# Mutations in a nanobody modelled against a Rap1a immunity protein domain

The surface covered by the starting nanobody was a largely helical patch of the Rap1a immunity protein domain-containing protein from Brevundimonas. It combined aliphatic and aromatic side chains with serines and aspartates, and extended onto an adjoining loop. All structures and outcomes were computed, so each change in binding described here is a prediction rather than a measurement.

Target sequence: MSSLISSLIMAASLSVSSPTIALQDPVSQADRNDLECIALFALMASDPAEQVSGSVGMVYYLGRLEGRNPGTDQVRRFYTWASTYTDAEIGAMIERAAPRCGREMQTLGNTMITVGREMSQGS

Starting nanobody: EVQLLESGGGEVQPGGSLRLSCAASGFTVSDATMSWYRQAPGKQREWVSTITRDGSTSYAESVKGRFTISRDNAKNTLYLQMSSLRAEDTAVYYCAADLAKNFLEKVEMGGAGMYWGQGTLVTVKP

This is the structural model for those sequences.
């Protein structure tokens, strides 16, 4: 019973499913989310008023990418990824991602303070 | 070589007006994103106003409605018309040019794509 079903499904499914040409590297959602934050912070780092915050955020998210993808050239990967979009598309991604990127950085900073205060108070 | 020279600063009473000028050389002002920044003593430099290559203007909330950015392409000069001046407007005002043409170029150049004048002092007497 199961061998008959397997034979029919395998032949029909493979014949109908034409290959789709990939237009760019497969990028996980986690990596895409971090790449969007890198784009935000890289733009901030180009502005003297935001240079320190931009540099800190950019390095943090590059570090997250390296942690998930050790040995990959994360800077080249970022430039390659960004080059597949127009300026308008990058701008829209940055505008959409900025609240999340900001919350993540702020939460990490607040946790450092909160945990540090708890540990120093010796309960 | 890119050079920016600010002028027009001075002392003014509250409610007064000044017009700052920034003469540019080594590039055409309409080919760059041009900005004014200011730095009060002991504070970080802050953004004041920008005019983009296509002529779109934007302002910091603290100066909106009082300051007007403009440029004269024939004189290759950027302007900041300041009105209704307040004591908190006291600062050294800097002209800045960003010659990057797109996102990737801006990221690639980083701070190296920004050019600065020496600044002109505006003092609003208390």
């Amino acid at each position: 019973m199961s061998s008959l079903i397997s034979s029919l499904i395998m032949a029909a499914s493979l014949s109908v499913s034409s290959p789709t040409i990939a237009l760019q590297d497969p990028v996980s959602q986690a990596d895409r989310n971090d790449l969007e934050c890198i784009a935000l912070f890289a733009l901030m780092a180009s502005d003297p008023a935001e240079q320190v915050s931009g540099s800190v955020g950019m390095v943090y998210y590059l570090g997250r990418l390296e942690g998930r993808n050790p040995g990959t050239d994360q800077v080249r990967r970022f430039y390659t990824w960004a080059s597949t979009y127009t300026d308008a598309e990058i701008g829209a991604m940055i505008e959409r991602a900025a609240p999340r990127c900001g919350r993540e950085m702020q939460t990490l900073g607040n946790t450092m303070i909160t945990v540090g205060r708890e540990m120093s108070q010796g309960s | 070589e890119v050079q920016l020279l600010e002028s027009g600063g001075g002392e003014v009473q509250p409610g007064g007006s000044l017009r700052l000028s920034c003469a540019a050389s080594g590039f055409t002002v309409s080919d760059a994103t041009m900005s004014w920044y200011r730095q009060a003593p002991g504070k970080q430099r802050e953004w004041v106003s920008t005019i983009t290559r296509d002529g779109s203007t934007s302002y910091a909330e603290s100066v909106k409605g009082r300051f007007t950015i403009s440029r004269d392409n024939a004189k290759n000069t950027l302007y900041l018309q300041m009105s209704s001046l307040r004591a908190e407007d006291t600062a050294v005002y800097y002209c800045a040019a960003d010659l990057a043409k797109n996102f990737l170029e801006k990221v690639e150049m980083g701070g190296a794509g920004m050019y600065w004048g020496q600044g002109t002092l505006v003092t609003v007497k208390p």

Residues are numbered sequentially along each chain, not by an antibody scheme. The binder initially engaged the target mainly through Phe103, Leu104, Lys106, Val107 and Met114 of its third complementarity-determining region (CDR3), while framework Tyr37 and Trp116 met the target loop. Each step mutated the current lead, the best binder design up to that point.

## 1. Lys106Val and Gly110Thr

Lys106Val and Gly110Thr, both in CDR3, were together strongly disfavored by the calculation. Lys106 had rested against target Leu43 and Ser46, with a backbone hydrogen bond to the serine, which Gly110 only grazed. The variant could not be placed reliably on the target. Two β-branched residues may have distorted the loop, but their effects were not separated.

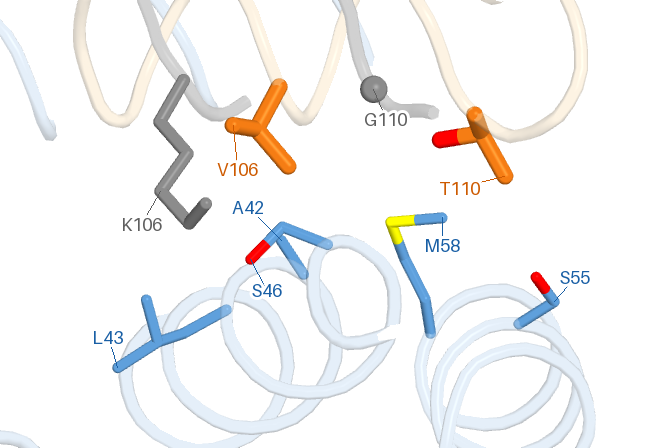
Lys106Val and Gly110Thr, with old side chains in gray, new ones in orange, and target Ala42, Leu43, Ser46, Ser55 and Met58 in blue. Here and below, any dashes link polar atoms that lie close in one sampled model; the text goes by what most predictions agree on, which may be fewer bonds.

## 2. Ser58Lys

Ser58Lys in CDR2 left predicted affinity essentially unchanged. Neither serine nor lysine made a persistent target contact, which probably explains the indifference. Binder Phe103 picked up a contact with target Leu43, but the starting design remained the current lead.

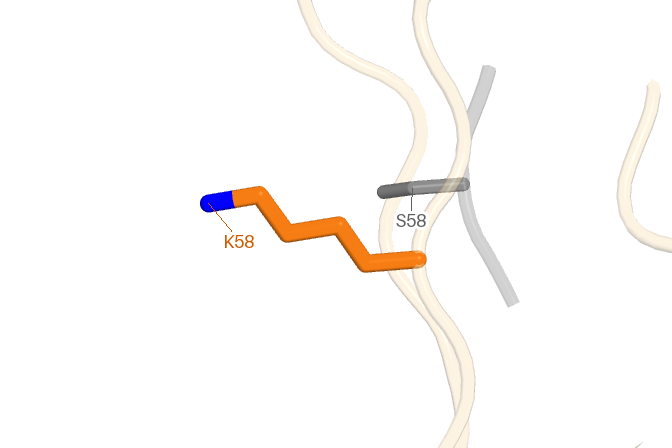
Ser58Lys, with no target residue near enough to be drawn.

## 3. Phe103Arg and Val107Ala

With Phe103Arg and Val107Ala in CDR3, the modelled interface deteriorated severely. Phe103 had nestled against target Ala39, Phe78 and Ile90, its backbone hydrogen-bonded to Asp87, while Val107 met target Ala42 and Tyr79. No dependable binding mode remained. A charge among nonpolar residues, the loss of valine's bulk, or both could have been responsible.

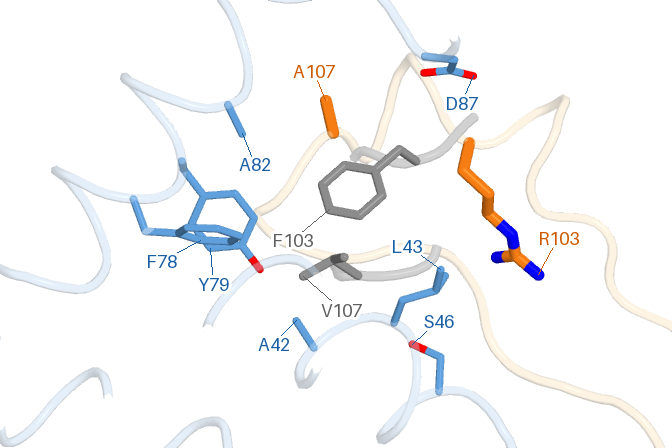
Phe103Arg and Val107Ala overlaid on the earlier pose, with target residues including Ala42, Phe78, Tyr79 and Asp87.

## 4. Gly111Pro

Gly111Pro in CDR3 was favored by the calculation. The glycine had made no lasting contact, whereas the proline ring lay against target Ser46 and Gln51, and binder Phe103 also reached target Leu43. Proline may have helped both by adding contact surface and by restricting a flexible backbone. This variant became the current lead.

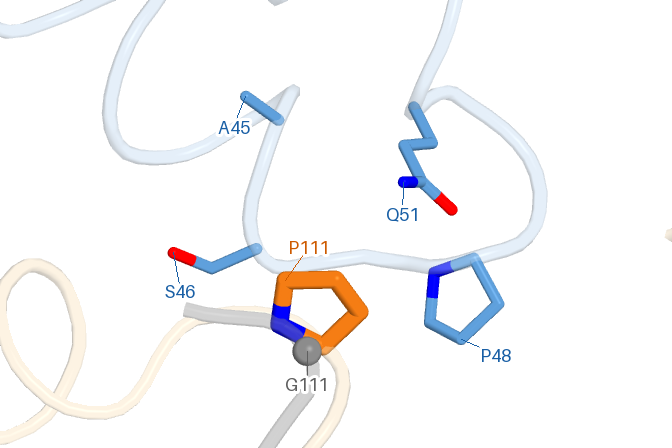
Gly111Pro beside target Ala45, Ser46, Pro48 and Gln51.

## 5. Pro111Asp

Predicted affinity was far lower after Pro111Asp. Where proline had touched target Ser46 and Gln51, aspartate gave no well-defined complex. Loss of the ring alone seems insufficient to explain this, since glycine had supported a bound model. The cost of stripping water from a carboxylate near the target may have added to it.

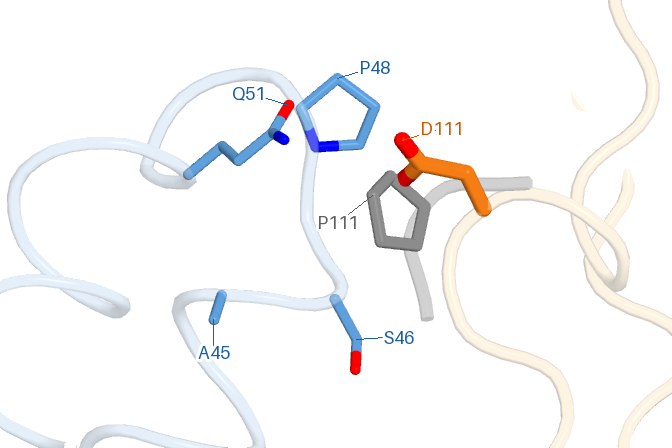
Pro111Asp overlaid on the earlier pose, near target Ala45, Ser46, Pro48 and Gln51.

## 6. Leu104Val

The CDR3 variant Leu104Val was expected to be a weaker binder. In the current lead, leucine spanned target Tyr79, Ala82 and Ser83; valine kept Tyr79 and Ser83 but missed Ala82. Binder Phe103 meanwhile gained target Ala82 and lost Leu43. The shorter side chain apparently covered this helix less well, and leucine was retained.

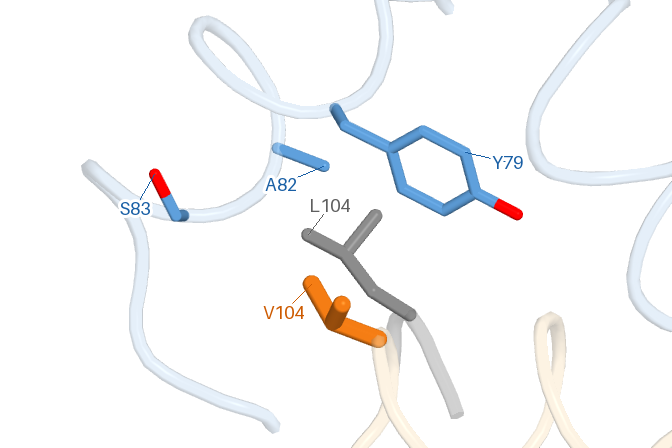
Leu104Val with the old binder overlaid on the new pose, beside target Tyr79, Ala82 and Ser83.

## 7. Phe103Lys

The calculation strongly disfavored Phe103Lys. The phenyl ring had been surrounded by target Ala39, Leu43, Phe78 and Ile90, and the lysine variant found no reliable placement. A flexible, charged chain was probably a poor substitute for a flat ring in this hydrophobic pocket.

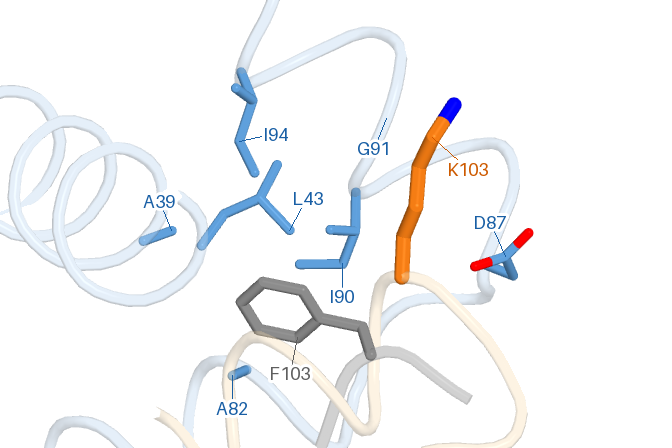
Phe103Lys among target residues including Ala39, Leu43, Asp87 and Ile90.

## 8. Asn102Arg and Glu108Phe

When Asn102Arg and Glu108Phe were introduced into CDR3, the modelled interface improved. Asn102 had only brushed target Asp87, whereas arginine lay against it and formed a salt bridge. Glu108 had scarcely reached target Tyr79, whereas phenylalanine settled against Val75, Phe78 and Tyr79, a patch chemically better matched to a ring than to a carboxylate.

The framework contacts also changed. Binder Trp47 now met target Pro48 and Ala49, while binder Tyr37 lost its hydrogen bond to target Asp47 and its contact with Ala49. The backbone hydrogen bond from binder Lys106 to target Ser46 disappeared too. This step could not apportion the benefit between the mutations, and both joined Pro111 in the current lead.

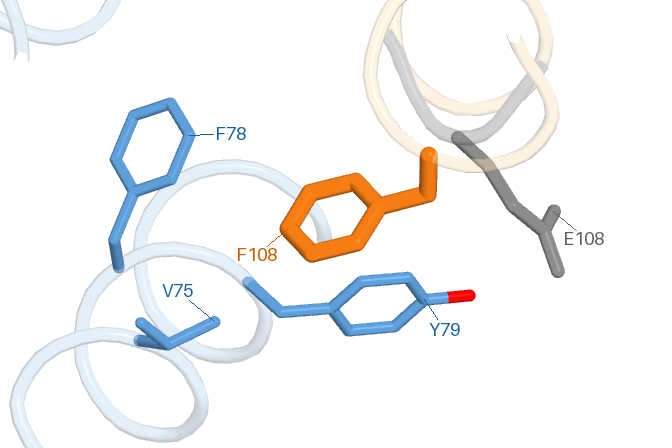
Glu108Phe beside target Val75, Phe78 and Tyr79.

## 9. Phe103Arg

Phe103Arg, now made alone, gave a much lower predicted affinity. The ring's contacts with target Ala39, Leu43, Phe78 and Ile90 gave way to an uncertain binding mode, again suggesting that the pocket disfavors charge. Arginine might therefore have sufficed to cause the result of step 3, leaving the effect of Val107Ala unknown.

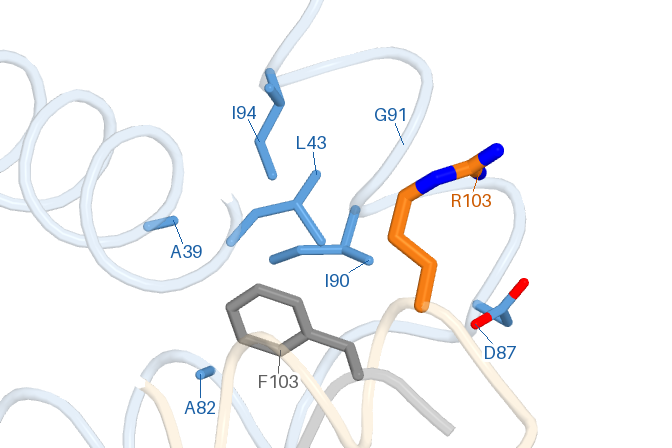
Phe103Arg with target residues including Ala39, Leu43, Asp87 and Ile90.

## 10. Arg102Asn and Phe108Leu

The variant combining Arg102Asn and Phe108Leu was expected to be a far weaker binder. Asparagine lost the salt bridge and only skimmed target Asp87. Leucine kept just a glancing contact with target Tyr79, leaving Val75 and Phe78. The nanobody shifted: its Trp47 left target Pro48 and Ala49, its Met114 and Trp116 met Pro48, and its Lys106 met target Leu43. These gains evidently did not compensate, and the current lead stood.

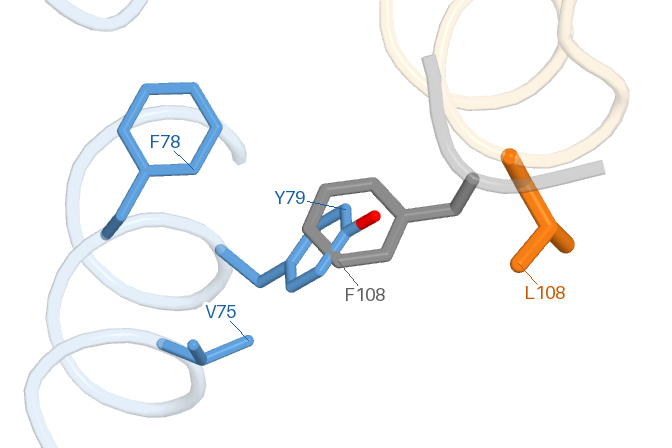
Phe108Leu near target Val75, Phe78 and Tyr79.

## 11. Val107Trp

Val107Trp caused the modelled interface to deteriorate sharply. Valine had sat against target Ala42, and with tryptophan no trustworthy complex emerged. The large indole probably could not fit so close to the helix without displacing CDR3.

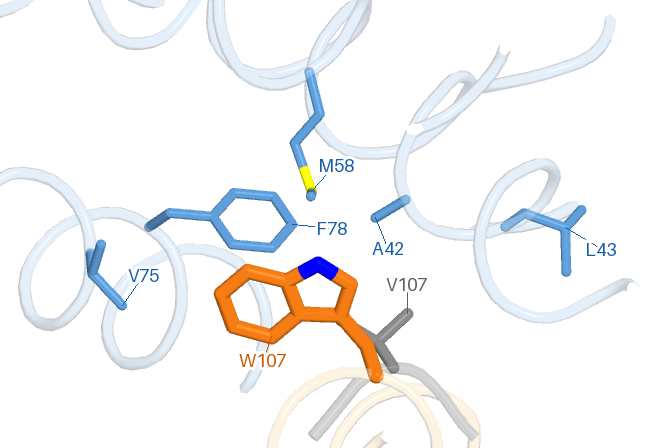
Val107Trp among target Ala42, Leu43, Met58, Val75 and Phe78.

## 12. Ser58Tyr and Val107Leu

Ser58Tyr paired with Val107Leu was heavily disfavored by the calculation. Ser58 had made only marginal contact with target Ala49, while Val107 abutted target Ala42; the variant's position on the target was unresolved. Crowding by leucine would agree with the tryptophan result, but the bulky tyrosine in CDR2 could also have interfered.

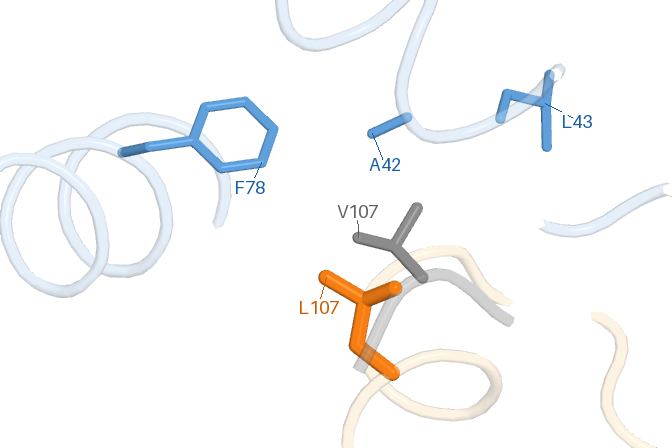
Val107Leu overlaid on the earlier pose, near target Ala42, Leu43 and Phe78.

## 13. Phe103Asn

With Phe103Asn, predicted affinity was far lower. The small amide replaced a ring that had contacted target Ala39, Leu43, Phe78 and Ile90, and no convincing bound arrangement was found. Because asparagine is neutral, avoiding charge was apparently not enough, and the pocket also seemed to need nonpolar bulk.

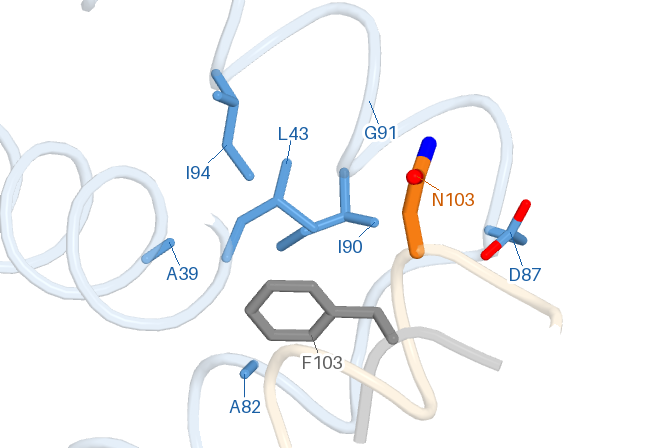
Phe103Asn with target residues including Ala39, Leu43, Ile90 and Ile94.

## 14. Phe108Leu

Phe108Leu on its own was disfavored by the calculation. Contacts with target Val75, Phe78 and Tyr79 dwindled to a light touch on Tyr79, and binder Trp47 lost target Pro48. Binder Lys106, Val107 and Pro111 gained contacts with target Leu43, Tyr79 and Gln51, respectively, without making up the difference. The result supported a role for the ring itself. The decline was also milder than in step 10, implying that Arg102 contributed as well.

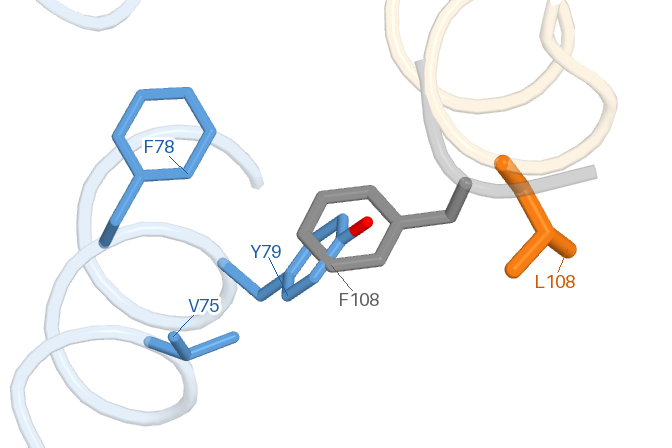
Phe108Leu alongside target Val75, Phe78 and Tyr79.

## 15. Arg102Met

Arg102Met was expected to yield a much weaker binder. Arginine had paired with target Asp87, and the methionine variant could not be positioned with any certainty. Methionine is long and flexible but uncharged, so the salt bridge probably mattered more than simple contact.

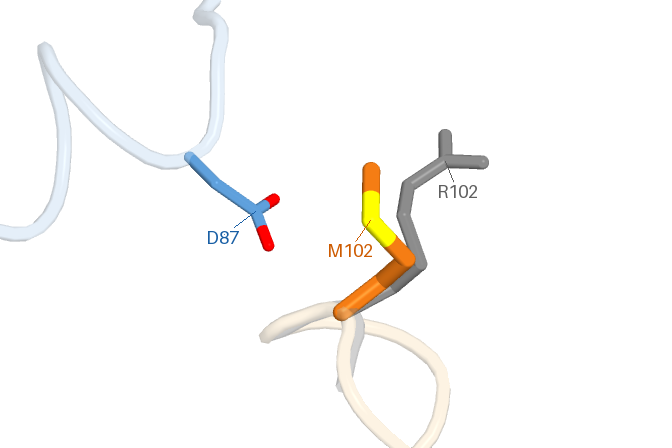
Arg102Met beside target Asp87.

## 16. Phe103Tyr

With Phe103Tyr, predicted affinity was higher. Tyrosine preserved the ring contacts with target Ala39, Leu43, Phe78 and Ile90 and the backbone hydrogen bond to Asp87. Its hydroxyl added a hydrogen bond to the backbone of target Ala39. The pocket thus appeared to accept a polar group when the ring was kept and the group had a partner. This variant became the current lead.

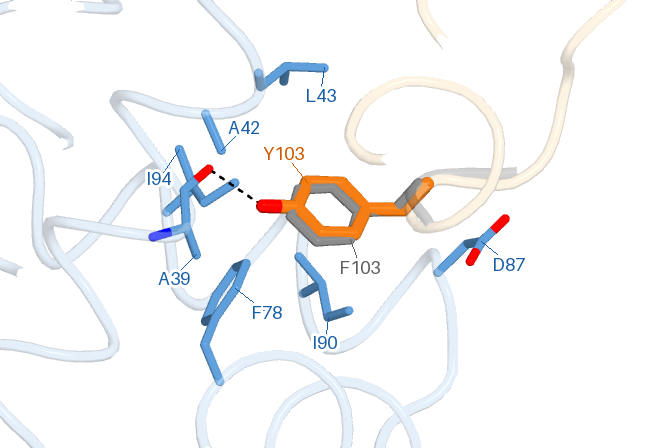
Phe103Tyr among target residues including Ala39, Leu43, Phe78, Asp87 and Ile90.

## 17. Tyr103Met

The modelled interface deteriorated greatly with Tyr103Met. The mutation removed both the hydroxyl bonded to target Ala39 and the ring set among Ala39, Leu43, Phe78 and Ile90, leaving no reliable model of the complex. Since methionine is hydrophobic, the pocket seemed to select for aromatic shape as well as nonpolar character.

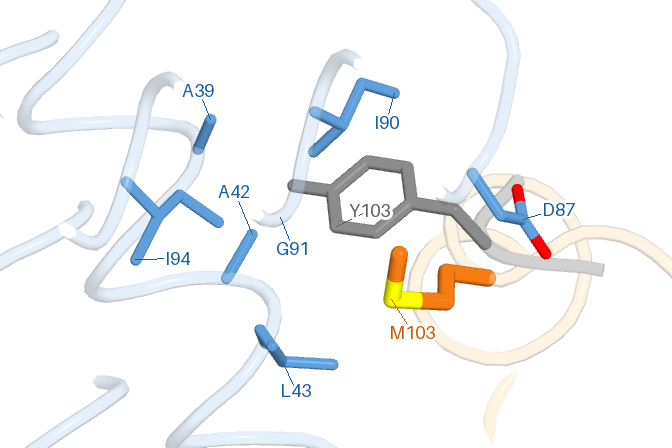
Tyr103Met with target residues including Ala39, Leu43, Asp87 and Ile90.

## Final design and preferences of the target

The best design overall came from step 16 and carried Asn102Arg, Phe103Tyr, Glu108Phe and Gly111Pro. Its predicted affinity was far higher than that of the starting nanobody, although the interface was modelled with only moderate confidence.

Final nanobody: EVQLLESGGGEVQPGGSLRLSCAASGFTVSDATMSWYRQAPGKQREWVSTITRDGSTSYAESVKGRFTISRDNAKNTLYLQMSSLRAEDTAVYYCAADLAKRYLEKVFMGPAGMYWGQGTLVTVKP

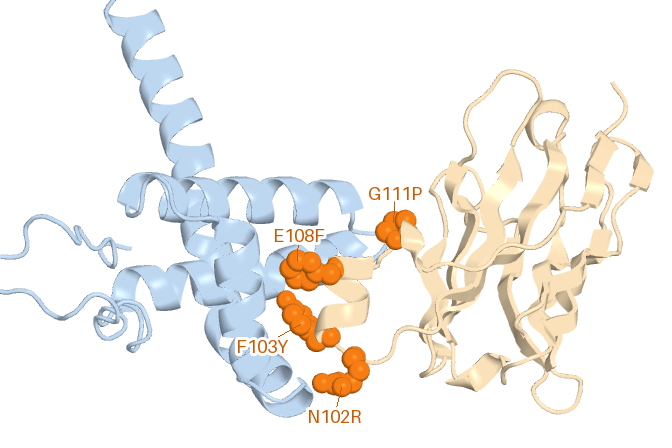
The whole final complex, with the target in pale blue, the binder in pale orange and side chains that differ from the start as orange spheres.

The predictions favored a CDR3 that presented two aromatic rings and a positive charge to the target helices. Binder position 103 called for an aromatic residue against target Ala39, Leu43, Phe78 and Ile90, preferably tyrosine with its added hydrogen bond. Phenylalanine at binder position 108 suited target Val75, Phe78 and Tyr79, and arginine at 102 complemented target Asp87.

Around these, the calculation favored leucine at binder position 104, against target Tyr79 and Ser83, and a compact valine at 107, against target Ala42. Proline was preferred at 111, perhaps for loop shape, as it was not among the final contacts. Framework Trp47 covered target Pro48 and Ala49 but was never varied. The predictions argued against charged or non-aromatic residues at binder position 103, loss of the charge at 102, smaller aliphatic replacements at 104 and 108, a bulky side chain at 107, and aspartate at 111.